How does a small protein grip a surface where greasy side chains lie among glycines, exposed backbone and acidic groups? It has to cover the nonpolar patches while giving a hydrogen-bond partner to the polar atoms it hides from water. This site on a SnoaL-like domain-containing protein poses that problem to a 65-residue minibinder.

Target: MTTRTSDARAVLERYLDALTEGRLDAIADSFTEDATWCLHGDLPLSGIRWGREDIMSFLVGAGSLYEPGTQQFDFGTLIAEGDTAVLEWRVRGIASATGLPYDNEYCGIFEIVDGRISAVREYLDSLHASEVLFTPERV

Starting binder: PGMNFSDKALKEFAMSELKKAKASAKPSKAELGRLSLAEAERQSKELPPREFYMKVAGFIKALKQ

Folding the sequences together gives this model.
């Protein structure tokens, strides 16, 4: 039963601190080189990013979905067991595509290997995201 | 999905990653797909910071192929 693997809570908390402070080098270093990030569902950005570099491009690039200065994150429940952590969080902002308020609740499952995040599975309200972030339904 | 980052953070990280990639890049691919540090510095002043980061990231990805 004894494990010498990483403390998943500590790893995730360091990652969240880096996100909050906008320290891009620390954010990148939070992932294993071959890490994956899956946004579940059937949104334009749904699917798997393969590798740290693609993950960073996903995180940075998707920032364009929000009007600058309007995005707010609220981190909620964090449960960690073994090498797995589960986080709930809330994202609010003004969507660039629609000008509408975006307010969504997320759940992510983070797998930890050797003190770094090796996989993320991200879930959210896809209907809200589709209607507010991605759909200018005008052609 | 996605995060807003400050303009400064985006530009600095992009340049840092480009410098690291050029220091370790294999000559033939680096030469064929060159984005010099001087040209990157110029583009960092003309492009929106996120767009600049994405361009640099794409260049680095191409160097590794």

All structures and outcomes here are computed predictions, not measurements.

At the start, the binder's N-terminal loop lies against target L19, L39, F58 and F73, among others. Its first helix meets the patch around target L24, and its third follows the target from E53 to S64. Each round makes changes to the running best, which begins as the starting binder.

Q: If F13→Y/M54→F/K55→L go into the binder, is the complex predicted to be more or less stable?

A: More stable, and this becomes the running best. In helix 1, Y13 keeps the old ring's contacts with target L24, D25, A28 and M56. In helix 3, F54 covers target S57 and G61 as methionine does, while position 55 has no lasting contact either way. Binder Y53 now reaches target S57, and binder R50 leaves target G61. A flat ring may suit the surface that glycine leaves open, though no change is tested alone.

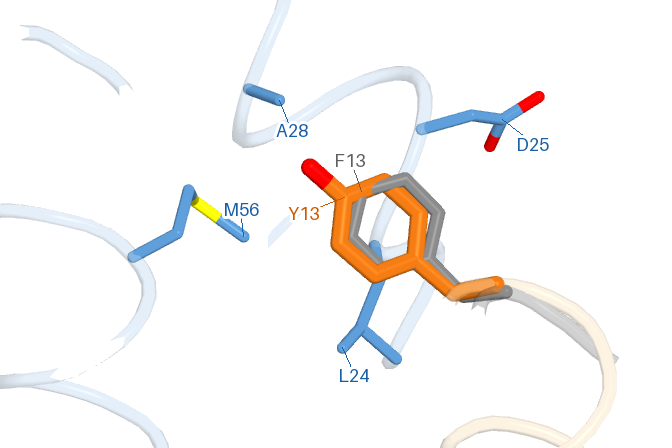
F13→Y beside target L24, D25, A28 and M56, with the old side chain gray, the new one orange and the target blue. Throughout, dashed lines are the polar contacts of just the one model drawn; some don't hold up in repeat predictions, and the text doesn't count them.

Q: I need a binder predicted to be at least as good as the running best. Does F5→L/R50→Q clear that bar?

A: No, it falls short. In the binder's loop, F5 rests against target G22, L24, I27 and V60. Leucine gives up G22 and L24 for target L59, and the binder shifts position. In helix 3, Q50 keeps target S64 but loses V60. Both replacements are smaller and may be unable to span the same surface.

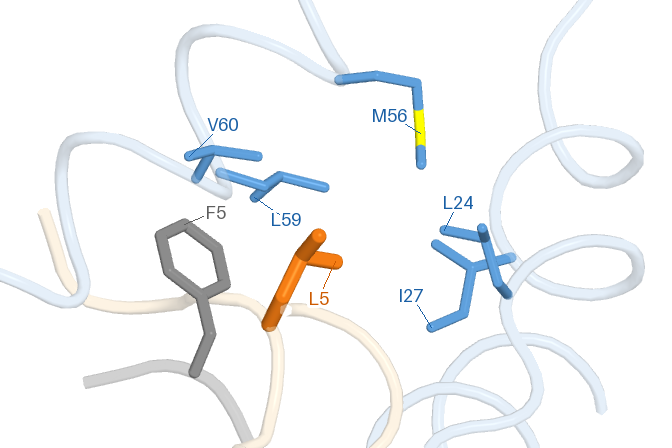
F5→L near target L24, I27, L59 and V60, with the old binder overlaid on the new pose.

Q: How is N4→S/Y53→F expected to change binding?

A: It sharply erodes predicted binding. The side chain of binder N4 hydrogen-bonds to the backbone of target G63, a link the shorter serine lacks. F53 still lies on target S57 and V60, but binder P1 loses its backbone bond to target Y66. A looser loop is a plausible cause, although the missing tyrosine hydroxyl may also matter.

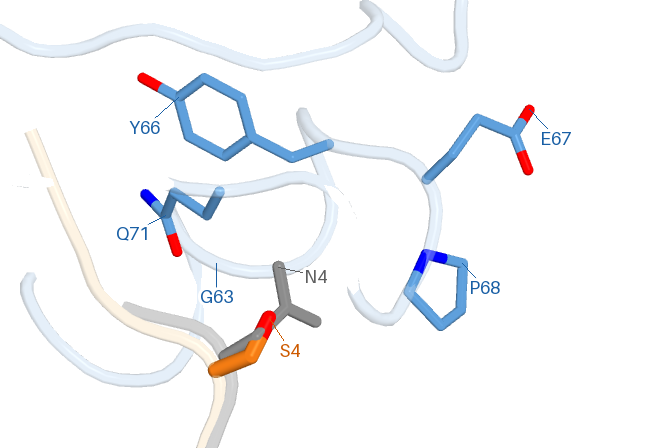
N4→S among target G63, Y66, P68 and Q71.

Q: Should F54→Y/I60→T be considered a gain-of-binding variant?

A: No, it is predicted to lose binding. Y54 keeps the ring's packing and adds hydrogen bonds to the backbone of target S57 and G61. However, binder Y53 slips off S57, and T60 in helix 3 loses isoleucine's faint touch on target E53. New hydrogen bonds need not pay, since a hydroxyl must give up water to form them.

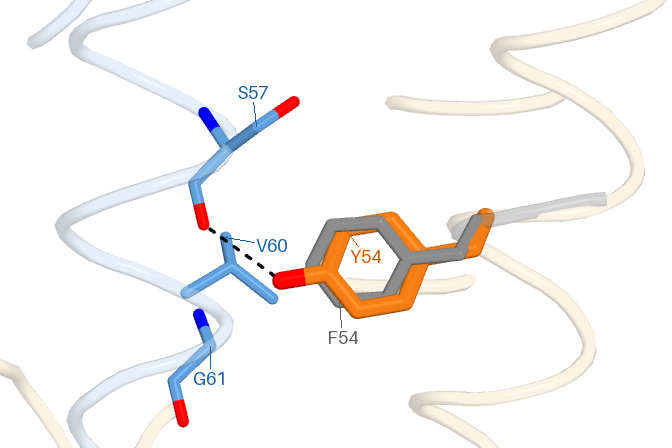
F54→Y beside target S57, V60 and G61.

Q: With N4→F/A9→V/I60→R in the binder, is the modelled complex more or less stable?

A: Far less stable, and the binder cannot be placed reliably. Phenylalanine cannot make N4's side-chain bond to target G63, and valine adds bulk in helix 1, where A9 only grazes target G22 and L24. Arginine might seem a good partner for target E53, but there is no trustworthy structure in which to check.

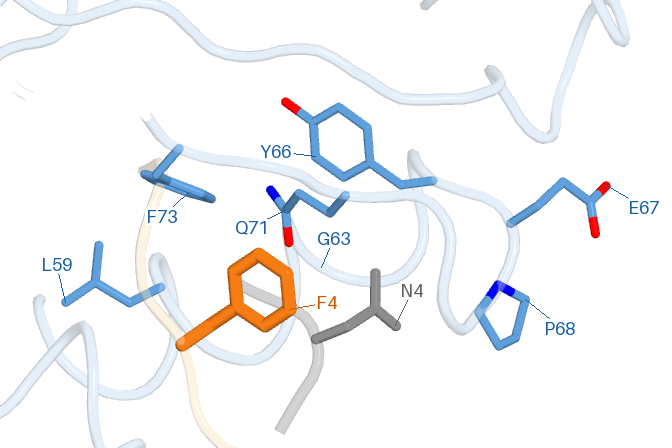
N4→F near target G63, Y66, Q71 and F73, with the variant overlaid on the earlier pose.

Q: Does P1→A/F5→M at least match the running best in predicted binding?

A: No, it falls far short, with no dependable arrangement on the target. In the running best, P1 sits against target L39, F58 and Y106, while F5 covers the patch around target L24. Trimming one and removing the other's aromatic ring may loosen both ends of the loop.

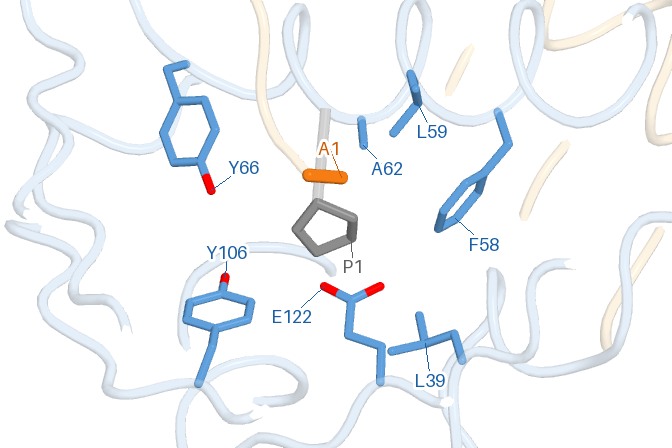
P1→A among target L39, F58, Y66 and Y106.

Q: What does A9→F/K61→Y do to modelled binding?

A: It erodes it severely, leaving the binder's position uncertain. In helix 3, K61 lies against target E53 and forms a salt bridge with target D54, which neutral tyrosine cannot replace. A large ring at binder position 9 may also crowd target G22 and L24.

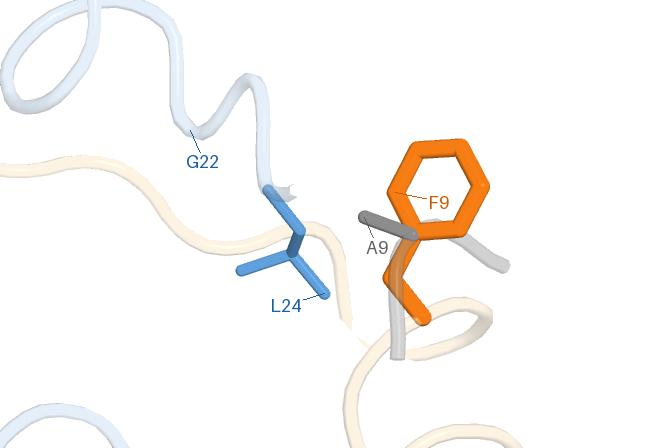
A9→F beside target G22 and L24.

Q: Does P1→A/K64→F count as a gain in predicted binding?

A: No, it loses binding. A1 keeps target F58 but lets go of L39 and Y106, and its backbone bond moves from target Y66 to E122. Near the end of helix 3, F64 forfeits lysine's salt bridge with target E53. New hydrogen bonds from binder Y53 to target S57 apparently do not make up the difference.

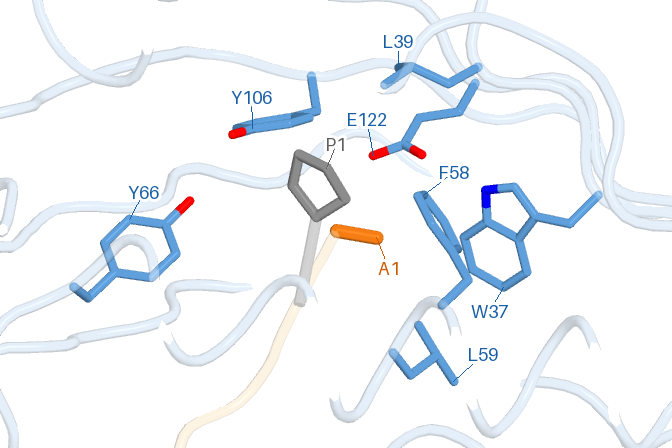
P1→A with target L39, F58, Y66, Y106 and E122.

Q: If M3→V/N4→V/A9→M go in, is the computed complex more or less stable?

A: Much less stable. V3 still touches target L19 and F73 but loses methionine's main-chain hydrogen bond with target L59. V4 loses the bonds to target G63 and Q71, while M9 settles against target G22. Valine branches close to the backbone, so adjacent valines may bend the loop away from its polar partners.

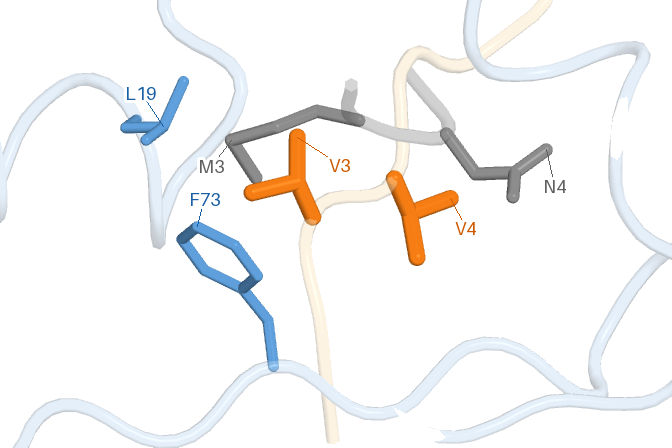
M3→V/N4→V near target L19 and F73, with the old binder overlaid on the new pose.

Q: With the running best as the bar, is F5→A/A9→K/I60→V predicted to clear it?

A: No, it misses widely, and no credible binding geometry emerges. Binder A9 and I60 only skim the target, whereas F5 reaches from target G22 to V60. Cutting that ring to a methyl group is the likeliest cause, though the long lysine could contribute.

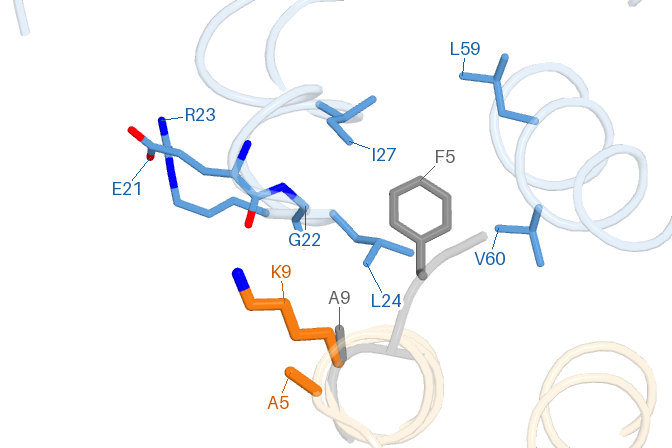
F5→A/A9→K near target G22, L24, I27 and V60, with the variant overlaid on the earlier pose.

Q: Briefly, how does P1→M/N4→D/K45→E alter binding?

A: It boosts predicted binding, and the changes carry forward. M1 keeps target L39, trades proline's packing on F58 and Y106 for target L45, L65 and F134, and bonds through its backbone to Y106 as well as Y66. D4 switches from the backbone of target G63 to that of G69, and leans on Q71 while keeping its bond there. Binder position 45, in helix 2, stays clear of the target. Methionine's nonpolar reach and aspartate's short polar arm may both help.

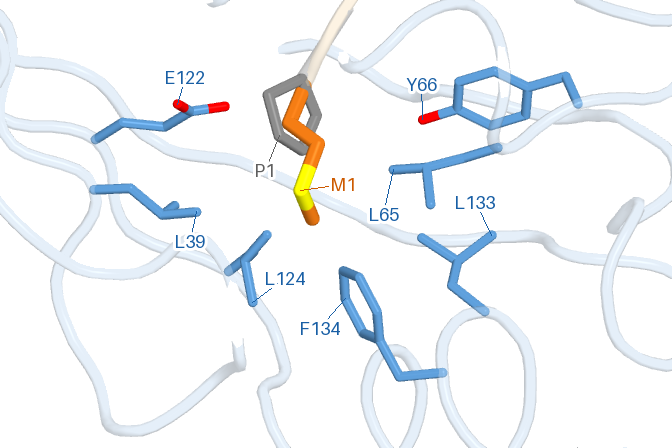
P1→M among target L39, L65, Y66 and F134.

Q: Should M3→T/F5→Y/I60→Q be called a gain-of-binding variant?

A: No, the predicted loss is large, and the binder's placement is unresolved. Each change adds a polar group. M3 faces target L19 and F73, and F5 faces target L24 and I27, so hydroxyls there may be buried without partners.

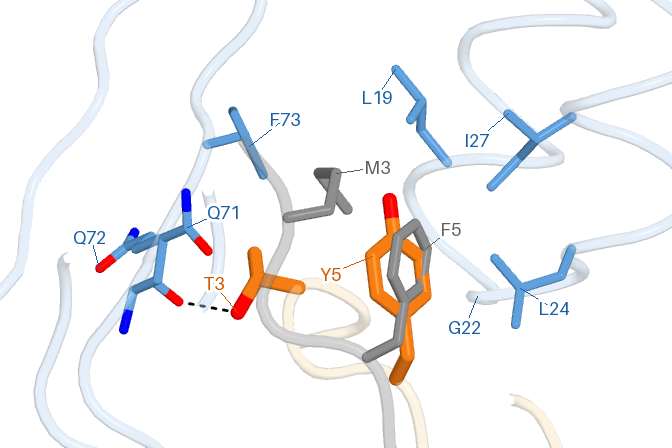
F5→Y/M3→T near target L19, L24, I27 and F73.

Q: Would M3→F/F54→R/K64→R make the modelled complex more or less stable?

A: Far less stable. F3 retains methionine's contacts and adds packing on target L59, and R64 preserves the salt bridge with target E53. The visible loss is at R54, which leaves target S57 and G61. That suggests the ring there matters, though strain from the bulkier F3 cannot be excluded.

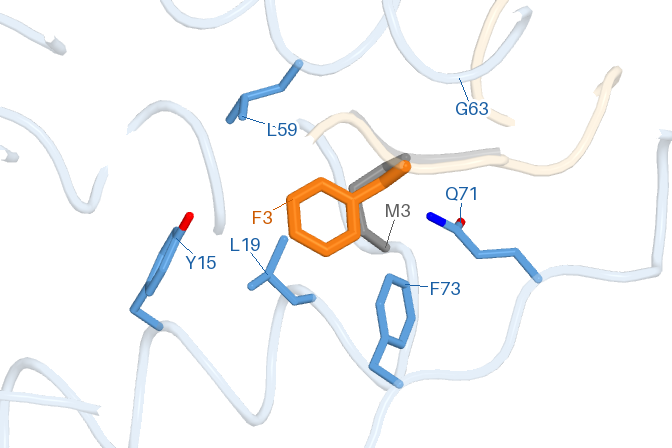
M3→F among target L19, L59 and F73.

Q: I want predicted binding no weaker than the running best's. Does K22→I/P49→G deliver it?

A: Yes, and surpasses it, becoming the running best. Neither binder position, in helices 1 and 3 respectively, holds a contact with the target before or after. Binder Y53 gains a hydrogen bond to target S57. The helices may settle differently, but the contacts do not really explain the gain.

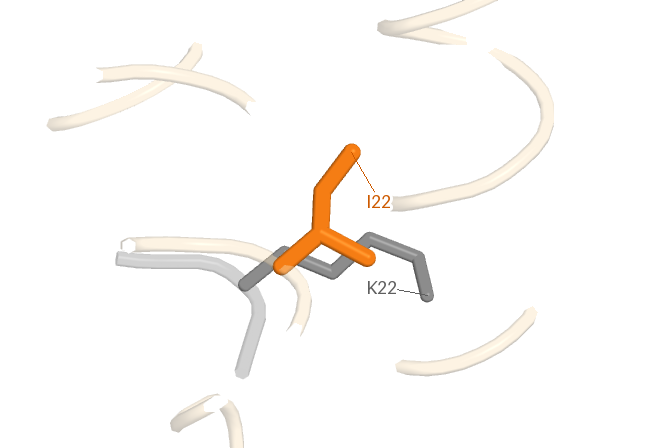
K22→I, with no target residue near enough to draw.

Q: What is the expected effect of D4→Y/R50→Q on binding?

A: It erodes it. Y4 rests on target P68 and keeps the backbone bond to Q71, but loses aspartate's bond to G69. Q50 still bonds to the backbone of target V60, and lies against that residue instead of G63 and S64. Both rounds containing Q50 fall short, hinting that arginine's reach is useful.

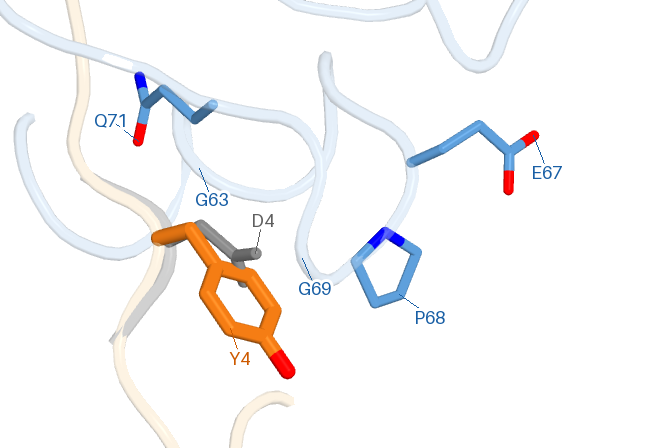
D4→Y beside target P68, G69 and Q71.

Q: Is F5→W/Y13→F/K64→F predicted to gain binding?

A: No, it loses binding. W5 adds target L19 and L59 to the old ring's contacts and bonds to the L19 backbone, while F13 keeps tyrosine's neighbours. Yet binder M1 loses target L39 and its bonds to Y66 and Y106, and F64 drops the salt bridge with target E53. The larger ring may improve its own fit at the expense of the loop's tip.

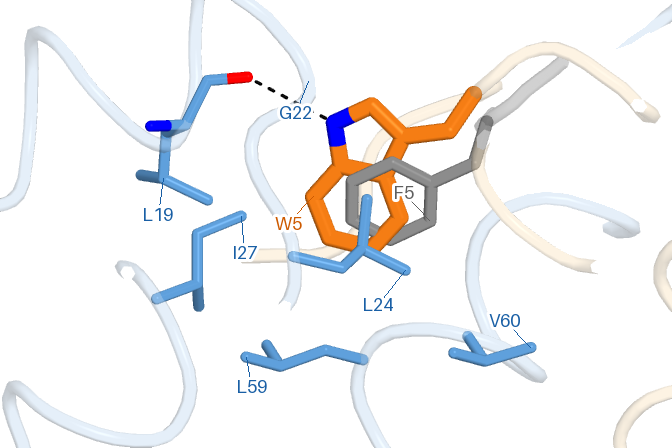
F5→W among target L19, L24, I27, L59 and V60.

Q: If Y53→K/I60→V enter the binder, is the predicted complex more or less stable?

A: Much less stable. K53 keeps target V60 but loses tyrosine's packing and hydrogen bond with target S57. Binder F54 also comes off target S57 and V60, and binder R50 off target G63. Binder position 60 loses only a glancing contact, so the likelier explanation is that Y53 supports this whole face of helix 3.

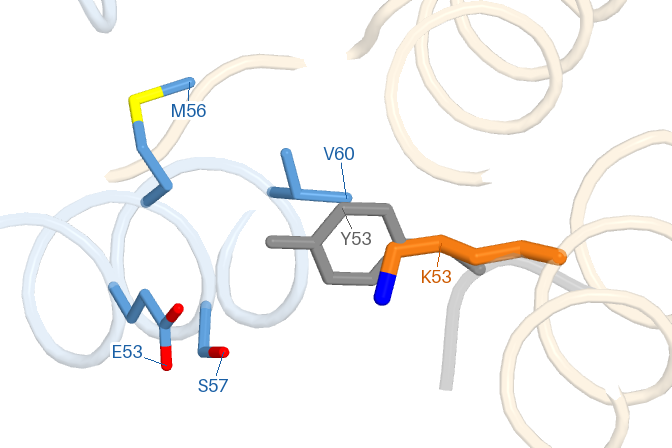
Y53→K near target E53, M56, S57 and V60.

Q: Does D4→E/F5→L/F54→Y measure up to the running best in computed binding?

A: No, it falls well below. E4 still bonds to target G69 but exchanges Q71 for P68. L5 loses target I27, and Y54 again bonds to the target backbone while losing V60. Binder M1 leaves target L39 and L65, and binder M3 loses its bond to target L59, suggesting that even conservative changes can together unseat the loop.

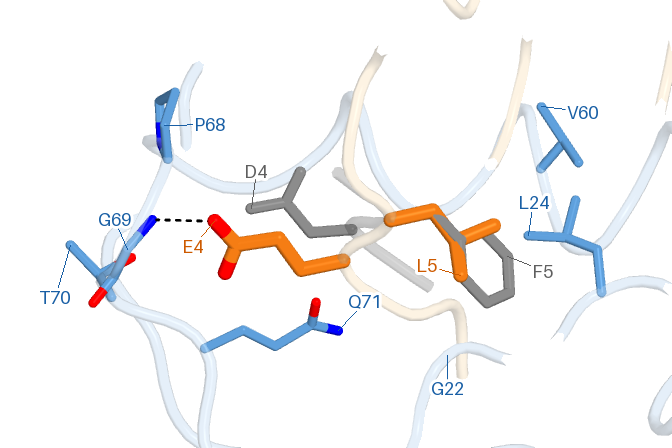
F5→L/D4→E near target G22, L24, V60, P68, G69 and Q71.

Q: In short, how does A9→L/Y53→K change binding?

A: It greatly erodes predicted binding, and the complex is too uncertain to read. Lysine removes the ring that lies on target S57 and V60, and leucine adds bulk beside target G22 and L24. Every larger residue tried at binder position 9 accompanies a heavy loss, though always alongside other changes.

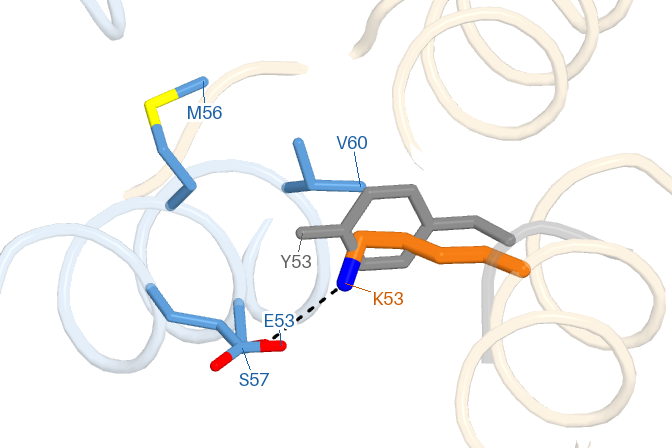
Y53→K beside target E53, M56, S57 and V60.

The overall best carries F13→Y/M54→F/K55→L, P1→M/N4→D/K45→E and K22→I/P49→G. It is predicted to bind far better than the start, with a confidently modelled interface.

Final binder: MGMDFSDKALKEYAMSELKKAIASAKPSKAELGRLSLAEAERQSEELPGREFYFLVAGFIKALKQ

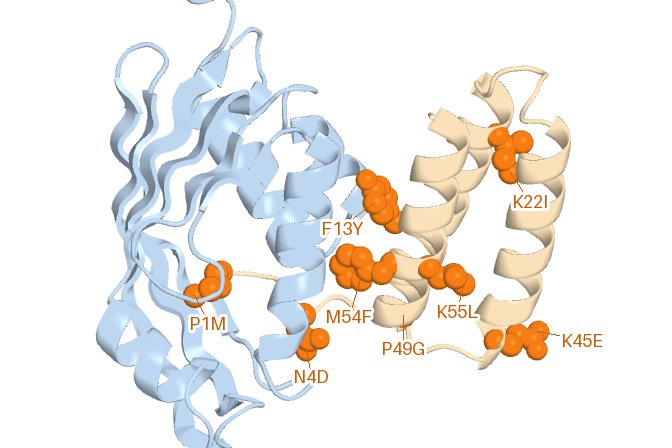
The final complex, with the target pale blue, the binder pale orange and side chains that differ from the start as orange spheres.

What, then, does this target want? Because the changes come in groups, each preference is an inference. In the binder's loop, the predictions favor methionine at 1 for target L39, L65 and F134, methionine at 3 for target L19 and F73, and phenylalanine at 5 for target L24, I27 and V60. At 4 they favor aspartate or asparagine, which can bond to the target backbone. On the binder's helices they favor an aromatic ring at 13, arginine at 50, tyrosine at 53 and phenylalanine at 54, with a positive charge at 64 facing target E53.

They disfavor bulk at binder position 9, shrinking 1, resizing 5, polar groups at 3 or 5, and charged chains in place of the rings at 53 and 54. They also weigh against extra local contacts that cost the loop its backbone hydrogen bonds.